Engineer: The target is a carrier domain-containing protein from Paenibacillus mucilaginosus.

Target sequence: MTTAQLTELQQLAGAALGLPLEVQMALRPETDLRSHNLSSITAIELIIALEEHYGITVPEEELLIENVCTLARLEALVNRYVSD

Starting minibinder: SEVIEKAKEALEVLNSMREEVKKEDDKELKRKLETIFDMLEDYLKKVMEEAEKGEGDEEELKKKTKSVEKYLIQAAIAYKQAQEKLAEEEEENQ

Folding the sequences together gives this model.
Amino acid sequence: MTTAQLTELQQLAGAALGLPLEVQMALRPETDLRSHNLSSITAIELIIALEEHYGITVPEEELLIENVCTLARLEALVNRYVSD
Amino acid sequence: SEVIEKAKEALEVLNSMREEVKKEDDKELKRKLETIFDMLEDYLKKVMEEAEKGEGDEEELKKKTKSVEKYLIQAAIAYKQAQEKLAEEEEENQ
Repeated sequence: MTTAQLTELQQLAGAALGLPLEVQMALRPETDLRSHNLSSITAIELIIALEEHYGITVPEEELLIENVCTLARLEALVNRYVSD
Repeated sequence: SEVIEKAKEALEVLNSMREEVKKEDDKELKRKLETIFDMLEDYLKKVMEEAEKGEGDEEELKKKTKSVEKYLIQAAIAYKQAQEKLAEEEEENQ
């Protein structure tokens, strides 16, 4: 994960989860977002934000908290659906 | 309002799909779909609450409702494809 990708994912997660900027900037690729307001509702908002930002379509089977519970998993999700 | 009416329509579709999935014999598939339906229902209820209170941007709330409909359509397609694959396997074994 590049520094630019990390910053993008931090911004998307911070917006969807409603995180203070200090918390958003401190998120690491392995940080468990379930400790940072990740729920069924915010997981859906996060996936929708990924779709809009990256111009991708995420299939419904990915609507699981385990697929979005870290920035590393968000990167993996995006990489599965980008540029096809 | 238009948002609330759209959200109720999506909820009716969701409930119809729940009834169809209740008949599913594949326990793992049933459990996965029911989990997705629970998540989408919670989201729709939040959208309806915000619309009733006059909170949030109406256009953004409409987009959220359309996203739920998209995921419901995708779930219906995936379910149908799983059933078709099972039927094809049965034909090959005959």

Analyst: All structures and binding changes here are computed predictions, not laboratory measurements.

Engineer: The first mutant has R31E and Y71R. Binder R31, on helix 2, has no steady contact. Y71, on helix 3, hydrogen-bonds to target E51 and rests against E60 and L63. What happens?

Analyst: It ranks worse than the start, with no reliable placement on the target. Arginine might suit the nearby acids, but perhaps cannot replace a ring against target L63.

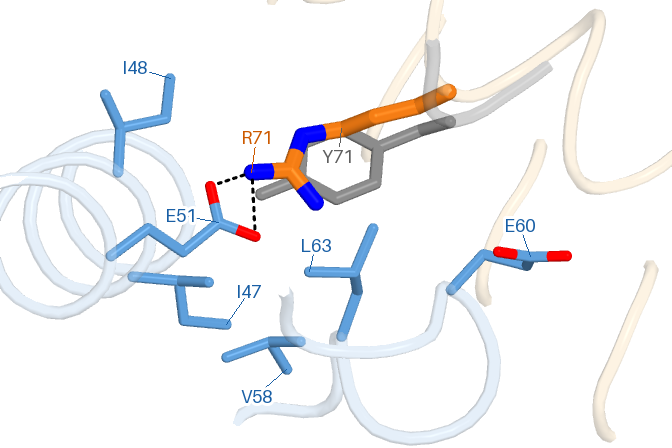
Y71R near target E51, E60 and L63, with the old side chain gray, the new one orange and target residues blue. The close-ups each come from a single predicted structure, whose polar contacts are dashed; some don't hold up in repeat predictions, and the text doesn't count them.

Engineer: And Y71R with Q74R? Binder Q74 hydrogen-bonds to the backbone of target V58 and touches E60.

Analyst: The predicted effect is negative, and the pose is again uncertain. Both mutants share Y71R, which casts suspicion on it without isolating it.

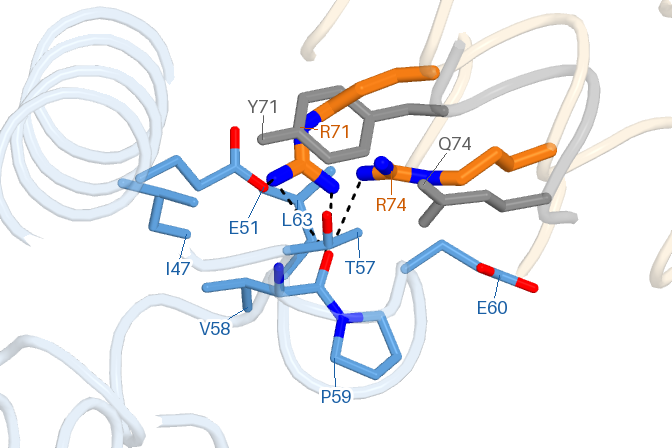
Y71R and Q74R near target E51, V58, E60 and L63.

Engineer: What about K46M with Q74I? Binder K46, on helix 2, lies against target I41.

Analyst: Predicted binding is weaker, with no dependable pose to explain why. Isoleucine's side chain cannot make glutamine's hydrogen bond, but either substitution could be responsible.

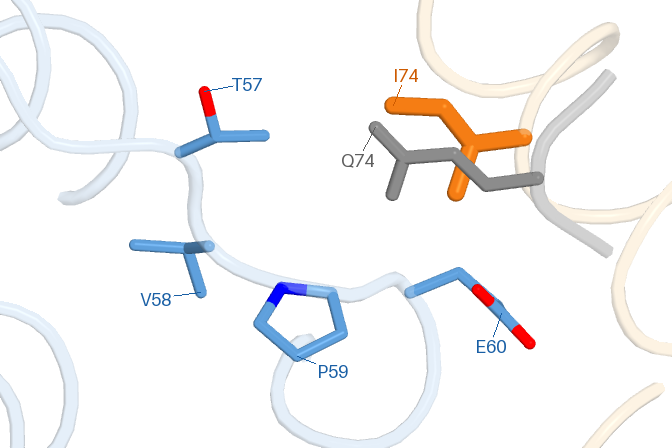
Q74I beside target T57, V58, P59 and E60.

Engineer: Next come I36Y and K64E. Binder I36, on helix 2, touches target E60, and K64, on helix 3, forms a salt bridge with target E45.

Analyst: The pair is predicted to be damaging, and the binder's position is unresolved. K64E would turn an attraction into a repulsion, and tyrosine may be too bulky at 36.

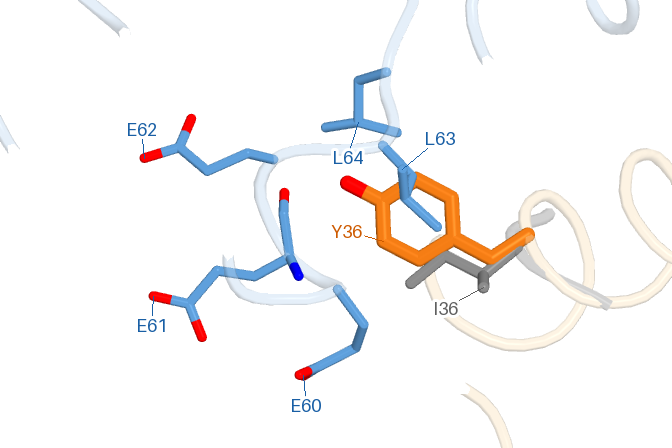
I36Y laid onto the earlier design's pose, near target E60, E61, L63 and L64.

Engineer: How about E24A and K46Y? Binder E24 sits in a loop without steady target contact, while K46 meets target I41.

Analyst: This mutant ranks far better and becomes the parent sequence, the design that further substitutions build on. A24 makes no steady contact, and Y46 lies against target I41. Binder Y43 gains a hydrogen bond to target E45, while Q74 loses its backbone bond. A ring plausibly covers isoleucine better than lysine does, though removing an acid at 24 may also help against this acidic target.

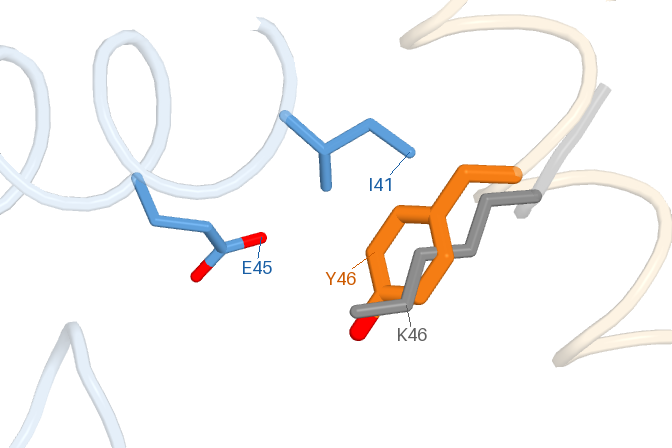
K46Y beside target I41 and E45.

Engineer: Then Y46V with Q74E, where binder Y46 covers target I41 and Q74 touches target E60?

Analyst: Predicted affinity is far lower, and no trustworthy pose emerges. Valine may be too short to cover I41, and the new glutamate would sit near a target acid.

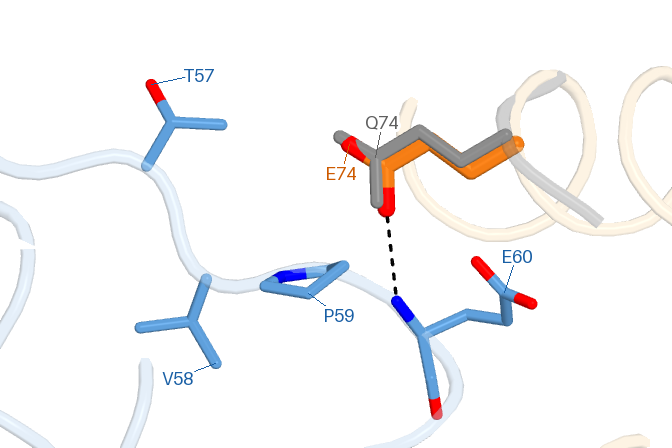
Q74E near target T57, V58, P59 and E60.

Engineer: Consider S67W with Q74R. Binder S67, on helix 3, sits against target I48, and Q74 against target E60.

Analyst: It ranks worse. W67 reaches target I44, I48 and L63 and hydrogen-bonds to E51, while R74 only grazes residues 57 to 60. Meanwhile binder K70 loses its salt bridge to target E51, and binder L40 loses target L63. The large ring may gain its contacts by displacing its neighbours.

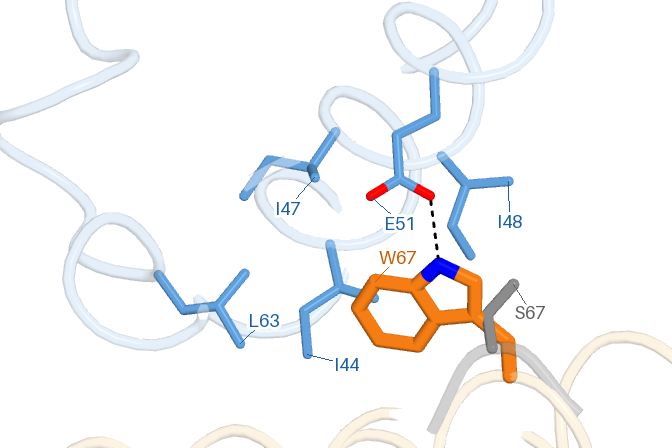
S67W among target I44, I48, E51 and L63.

Engineer: What of Y43F and Y71K? Binder Y43, on helix 2, spans target I41, I44, E45 and I48 and hydrogen-bonds to E45. Y71 contacts target E51, E60 and L63.

Analyst: Predicted binding is weaker. F43 keeps the packing without the hydrogen bond. K71 touches target L63, bonds to the V58 backbone and forms a salt bridge with E51, but binder K70 loses its own. The lysines may compete for that acid.

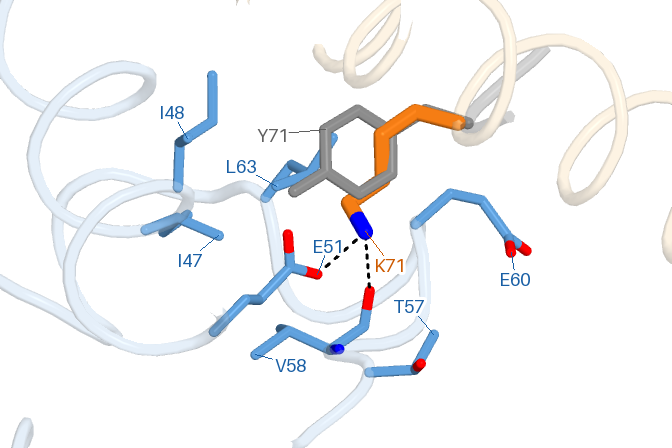
Y71K near target E51, V58, E60 and L63.

Engineer: Now V47L and K70R. Binder V47, on helix 2, has no steady target contact, and K70, on helix 3, pairs with target E51.

Analyst: The predicted effect is positive, and both enter the parent sequence. R70 keeps the salt bridge, touches target T57 and hydrogen-bonds to the V58 backbone, while binder K64 gains contact with target I48. Arginine's broad charged tip can engage several partners, which may explain the gain. L47 makes no steady contact, but could help the binder's own packing.

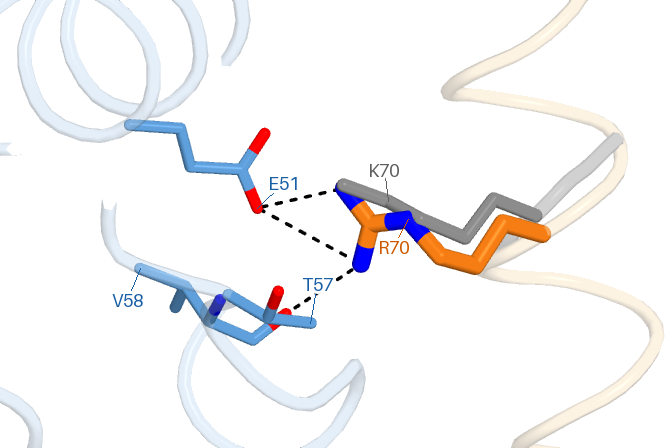
K70R beside target E51, T57 and V58.

Engineer: How do Y43F and Y71K fare on this parent sequence? The tyrosines still hydrogen-bond to target E45 and E51, respectively.

Analyst: Here they rank far worse. F43 and K71 make the same contacts as before, and binder Y46 picks up a bond to target E45. But R70 loses target T57 and the V58 backbone, which K71 now binds. Again, lysine at 71 seems to intrude on its neighbour's partners.

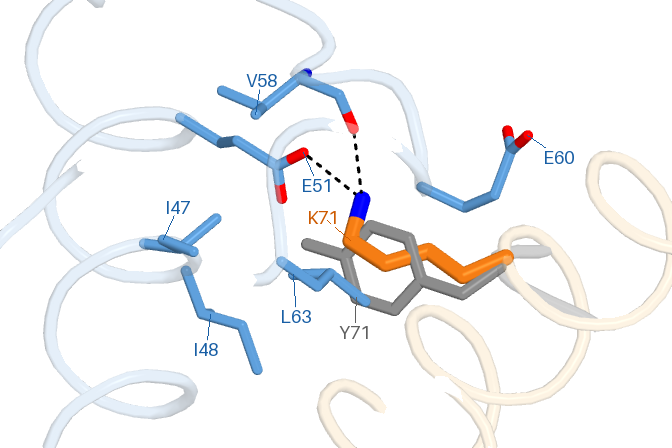
Y71K with target E51, V58, E60 and L63.

Engineer: Suppose Y43F, at the ring bonded to target E45, comes with K63R. Binder K63, on helix 3, only brushes target E52.

Analyst: That is predicted to be tolerated, ranking about the same, so the parent sequence stays. F43 keeps its packing, binder Y46 bonds to target E45, and R63 forms a salt bridge with E52. This points to Y71K as the main liability in the previous mutant, although R63 could be masking a cost of Y43F.

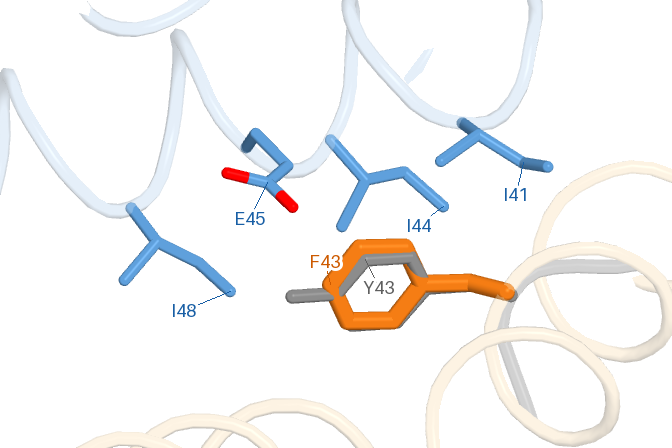
Y43F against target I41, I44, E45 and I48.

Engineer: Next are E60D and A75G, both on helix 3. The binder's E60 lies close to the like charge of target E52, and A75 skims the target's own E60.

Analyst: Predicted affinity is higher, and both are carried forward. D60 has no steady contact, so the shorter acid probably eases repulsion. G75 still skims target E60. Binder K32 gains target E61 and L64, and I36 gains E61, while Y71 and Q74 lose target E60 and R70 loses its backbone bond. The binder seems to settle differently, and neither substitution can take sole credit.

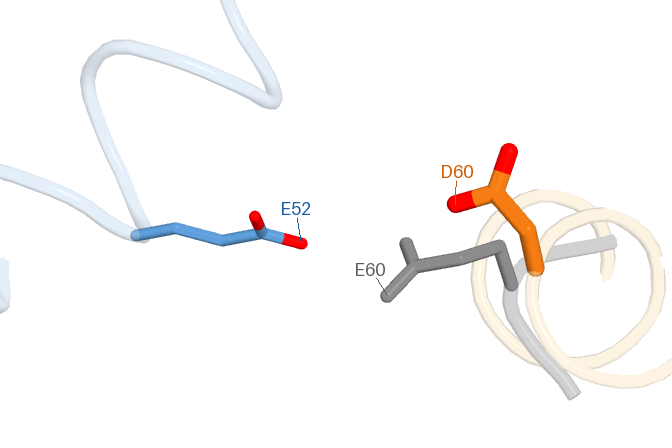
Binder E60D near target E52.

Engineer: What about Y43F with S67W? Binder Y43 and S67 both touch target I48, and Y43 still bonds to target E45.

Analyst: The predicted effect is strongly negative. F43 keeps its packing, and W67 meets target I44, I48 and E51. However, binder M39 loses target L63 and L64, and K64 loses target I48. Since Y43F was tolerated alongside K63R, crowding by tryptophan is the likelier cause.

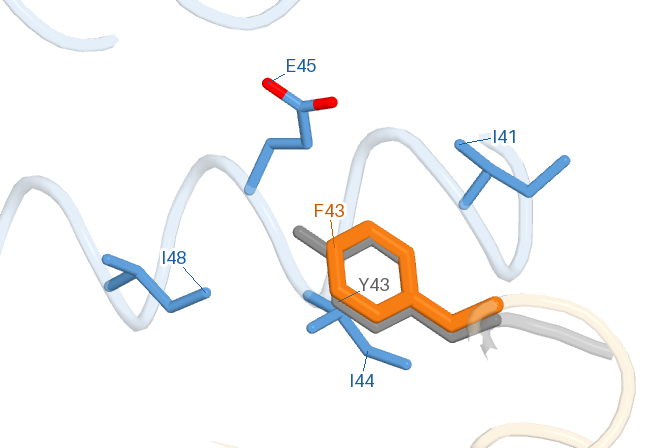
Y43F beside target I41, I44, E45 and I48.

Engineer: And K32E with Y46K? Binder K32, on helix 2, leans on target E61 and L64, and Y46 on target I41.

Analyst: Predicted binding is much weaker. K46 still touches I41, but E32 has no steady contact, and binder I36 loses target E61, L63 and L64. An acid facing E61 may push that end away. Losing the ring at 46 may also cost, consistent with the earlier gain from the mutant carrying K46Y.

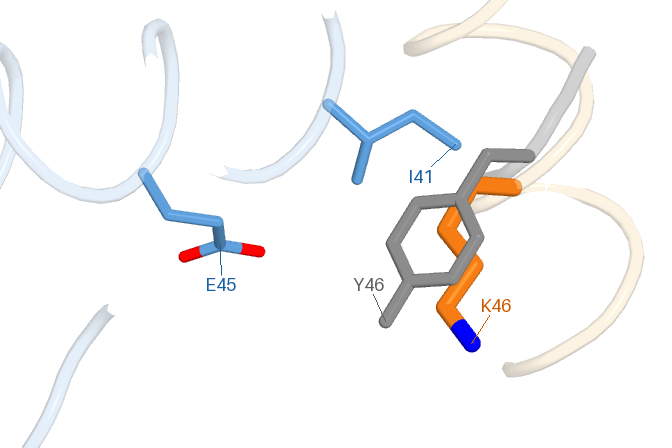
Y46K next to target I41 and E45.

Engineer: Take L33E with S67W. Binder L33, on helix 2, has marginal contact with target E60, and S67 adjoins target I48.

Analyst: This ranks far worse. E33 brings a like charge near target E60. W67 again makes broad contact, but binder R70 loses its salt bridge to target E51 and K64 loses target I48. Repulsion and crowding probably both contribute.

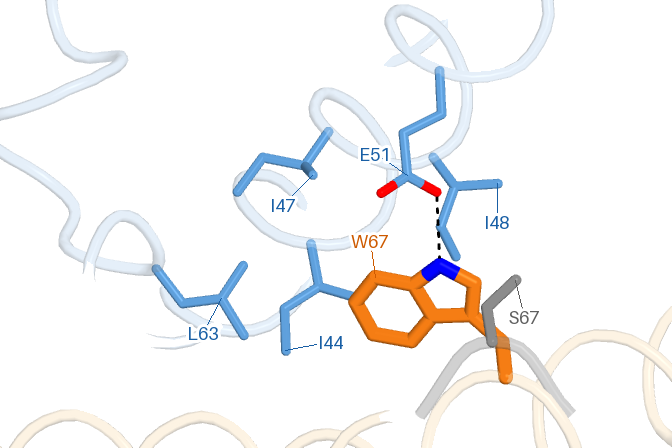
S67W near target I44, I48, E51 and L63.

Engineer: What if L33M comes with Y43L? Binder L33 grazes target E60, while Y43 stretches across target I41, I44, E45 and I48.

Analyst: They are predicted to be very damaging. M33 has no steady contact, and L43 retains only target I44. Leucine is hydrophobic, but apparently lacks the ring's reach across this helix.

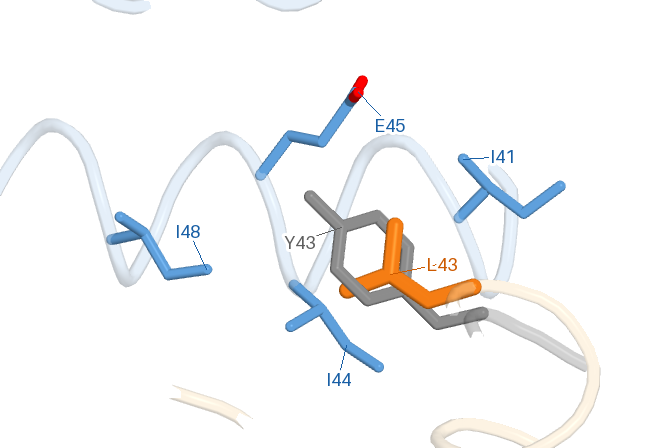
Y43L facing target I41, I44, E45 and I48.

Engineer: And K32Y with Y43I? Binder K32 contacts target E61 and L64, and Y43 covers that same stretch of target helix.

Analyst: Predicted affinity drops sharply. Y32 keeps both contacts and adds a hydrogen bond to the E61 backbone, though its charge is gone. I43 reaches only target I41 and I44. Together with the leucine and phenylalanine mutants, this suggests that an aromatic ring matters more at 43 than the hydroxyl does.

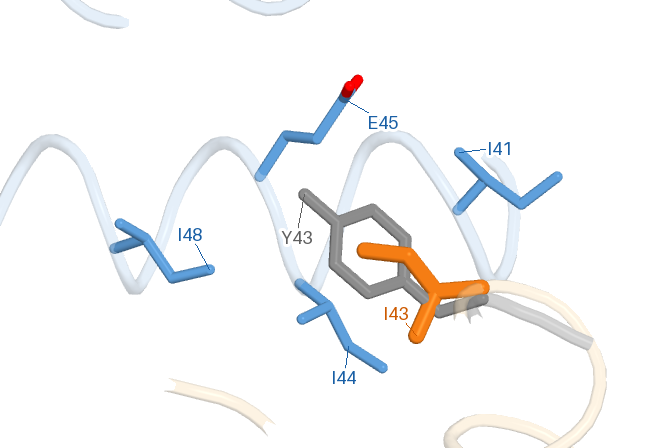
Y43I facing target I41, I44, E45 and I48.

Engineer: How about F37H and M39Q on helix 2? Binder F37 hardly reaches target E60, while M39 nestles against target S40, I44, L63 and L64.

Analyst: The predicted effect is neutral, and the parent sequence is kept. H37 hydrogen-bonds to target E60. Q39 keeps S40 and trades the hydrophobic contacts for a bond to the L63 backbone, while binder Q74 gains one to the target E60 backbone. The new polar contacts may offset the lost packing.

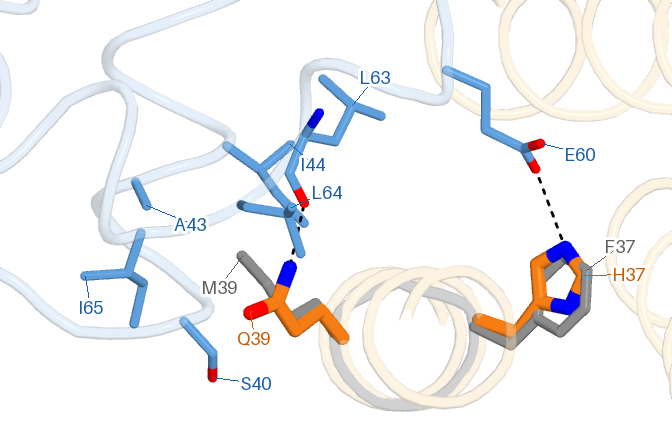
M39Q and F37H near target S40, I44, E60, L63 and L64.

Engineer: What about Y46E with Q74R? Binder Y46 rests on target I41, and Q74 makes slight contact with target T57.

Analyst: It ranks far worse, and the complex cannot be placed with confidence. Glutamate would be a poor cover for I41 and could repel nearby target E45, though Q74R also appears only in mutants that rank worse.

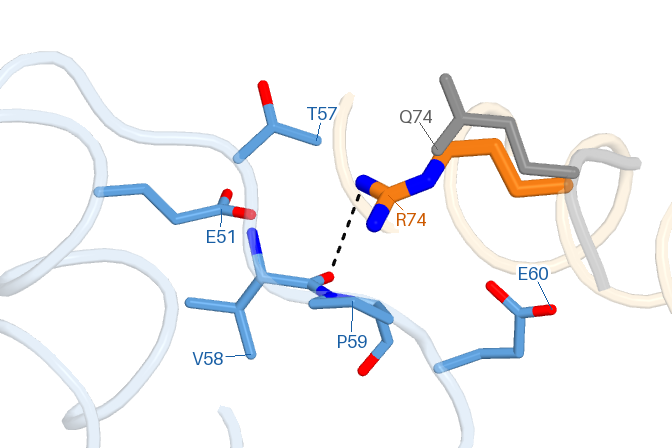
Q74R near target E51, T57, V58, P59 and E60.

Engineer: Which design comes out best overall?

Analyst: The one carrying E24A, K46Y, V47L, E60D, K70R and A75G. It ranks far better than the start, and its predicted interface is confident.

Final sequence: SEVIEKAKEALEVLNSMREEVKKADDKELKRKLETIFDMLEDYLKYLMEEAEKGEGDEEDLKKKTKSVERYLIQGAIAYKQAQEKLAEEEEENQ

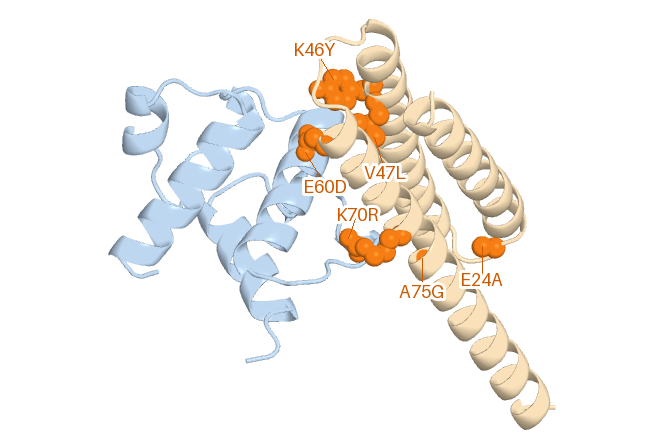
The final complex, with the target pale blue, the binder pale orange and side chains that differ from the start as orange spheres.

Engineer: So what does this target want from a binder?

Analyst: The predictions favor covering its hydrophobic patch with rings and meeting the surrounding acids with positive charge. Binder position 43 suits an aromatic side chain across target I41, I44 and I48. Tyrosine is favored at 46, against I41, and at 71, against I48, E51 and L63. Binder T35, I36, M39 and L40 cover the target's L63 and L64 loop, although glutamine at 39 is tolerated alongside H37. Around the rim, binder K63, K64 and R70 pair with target E52, E45 and E51, and K32 lies against E61 and L64. A small serine at 67 appears to leave room for its neighbours.

The predictions disfavor acids at binder positions 32, 33, 46, 64 and 74, leucine or isoleucine at 43, tryptophan at 67, lysine or arginine at 71, and arginine at 74. Because the substitutions come in pairs, each preference is an inference. Overall, the predictions favor side chains that add contact without displacing the contacts around them.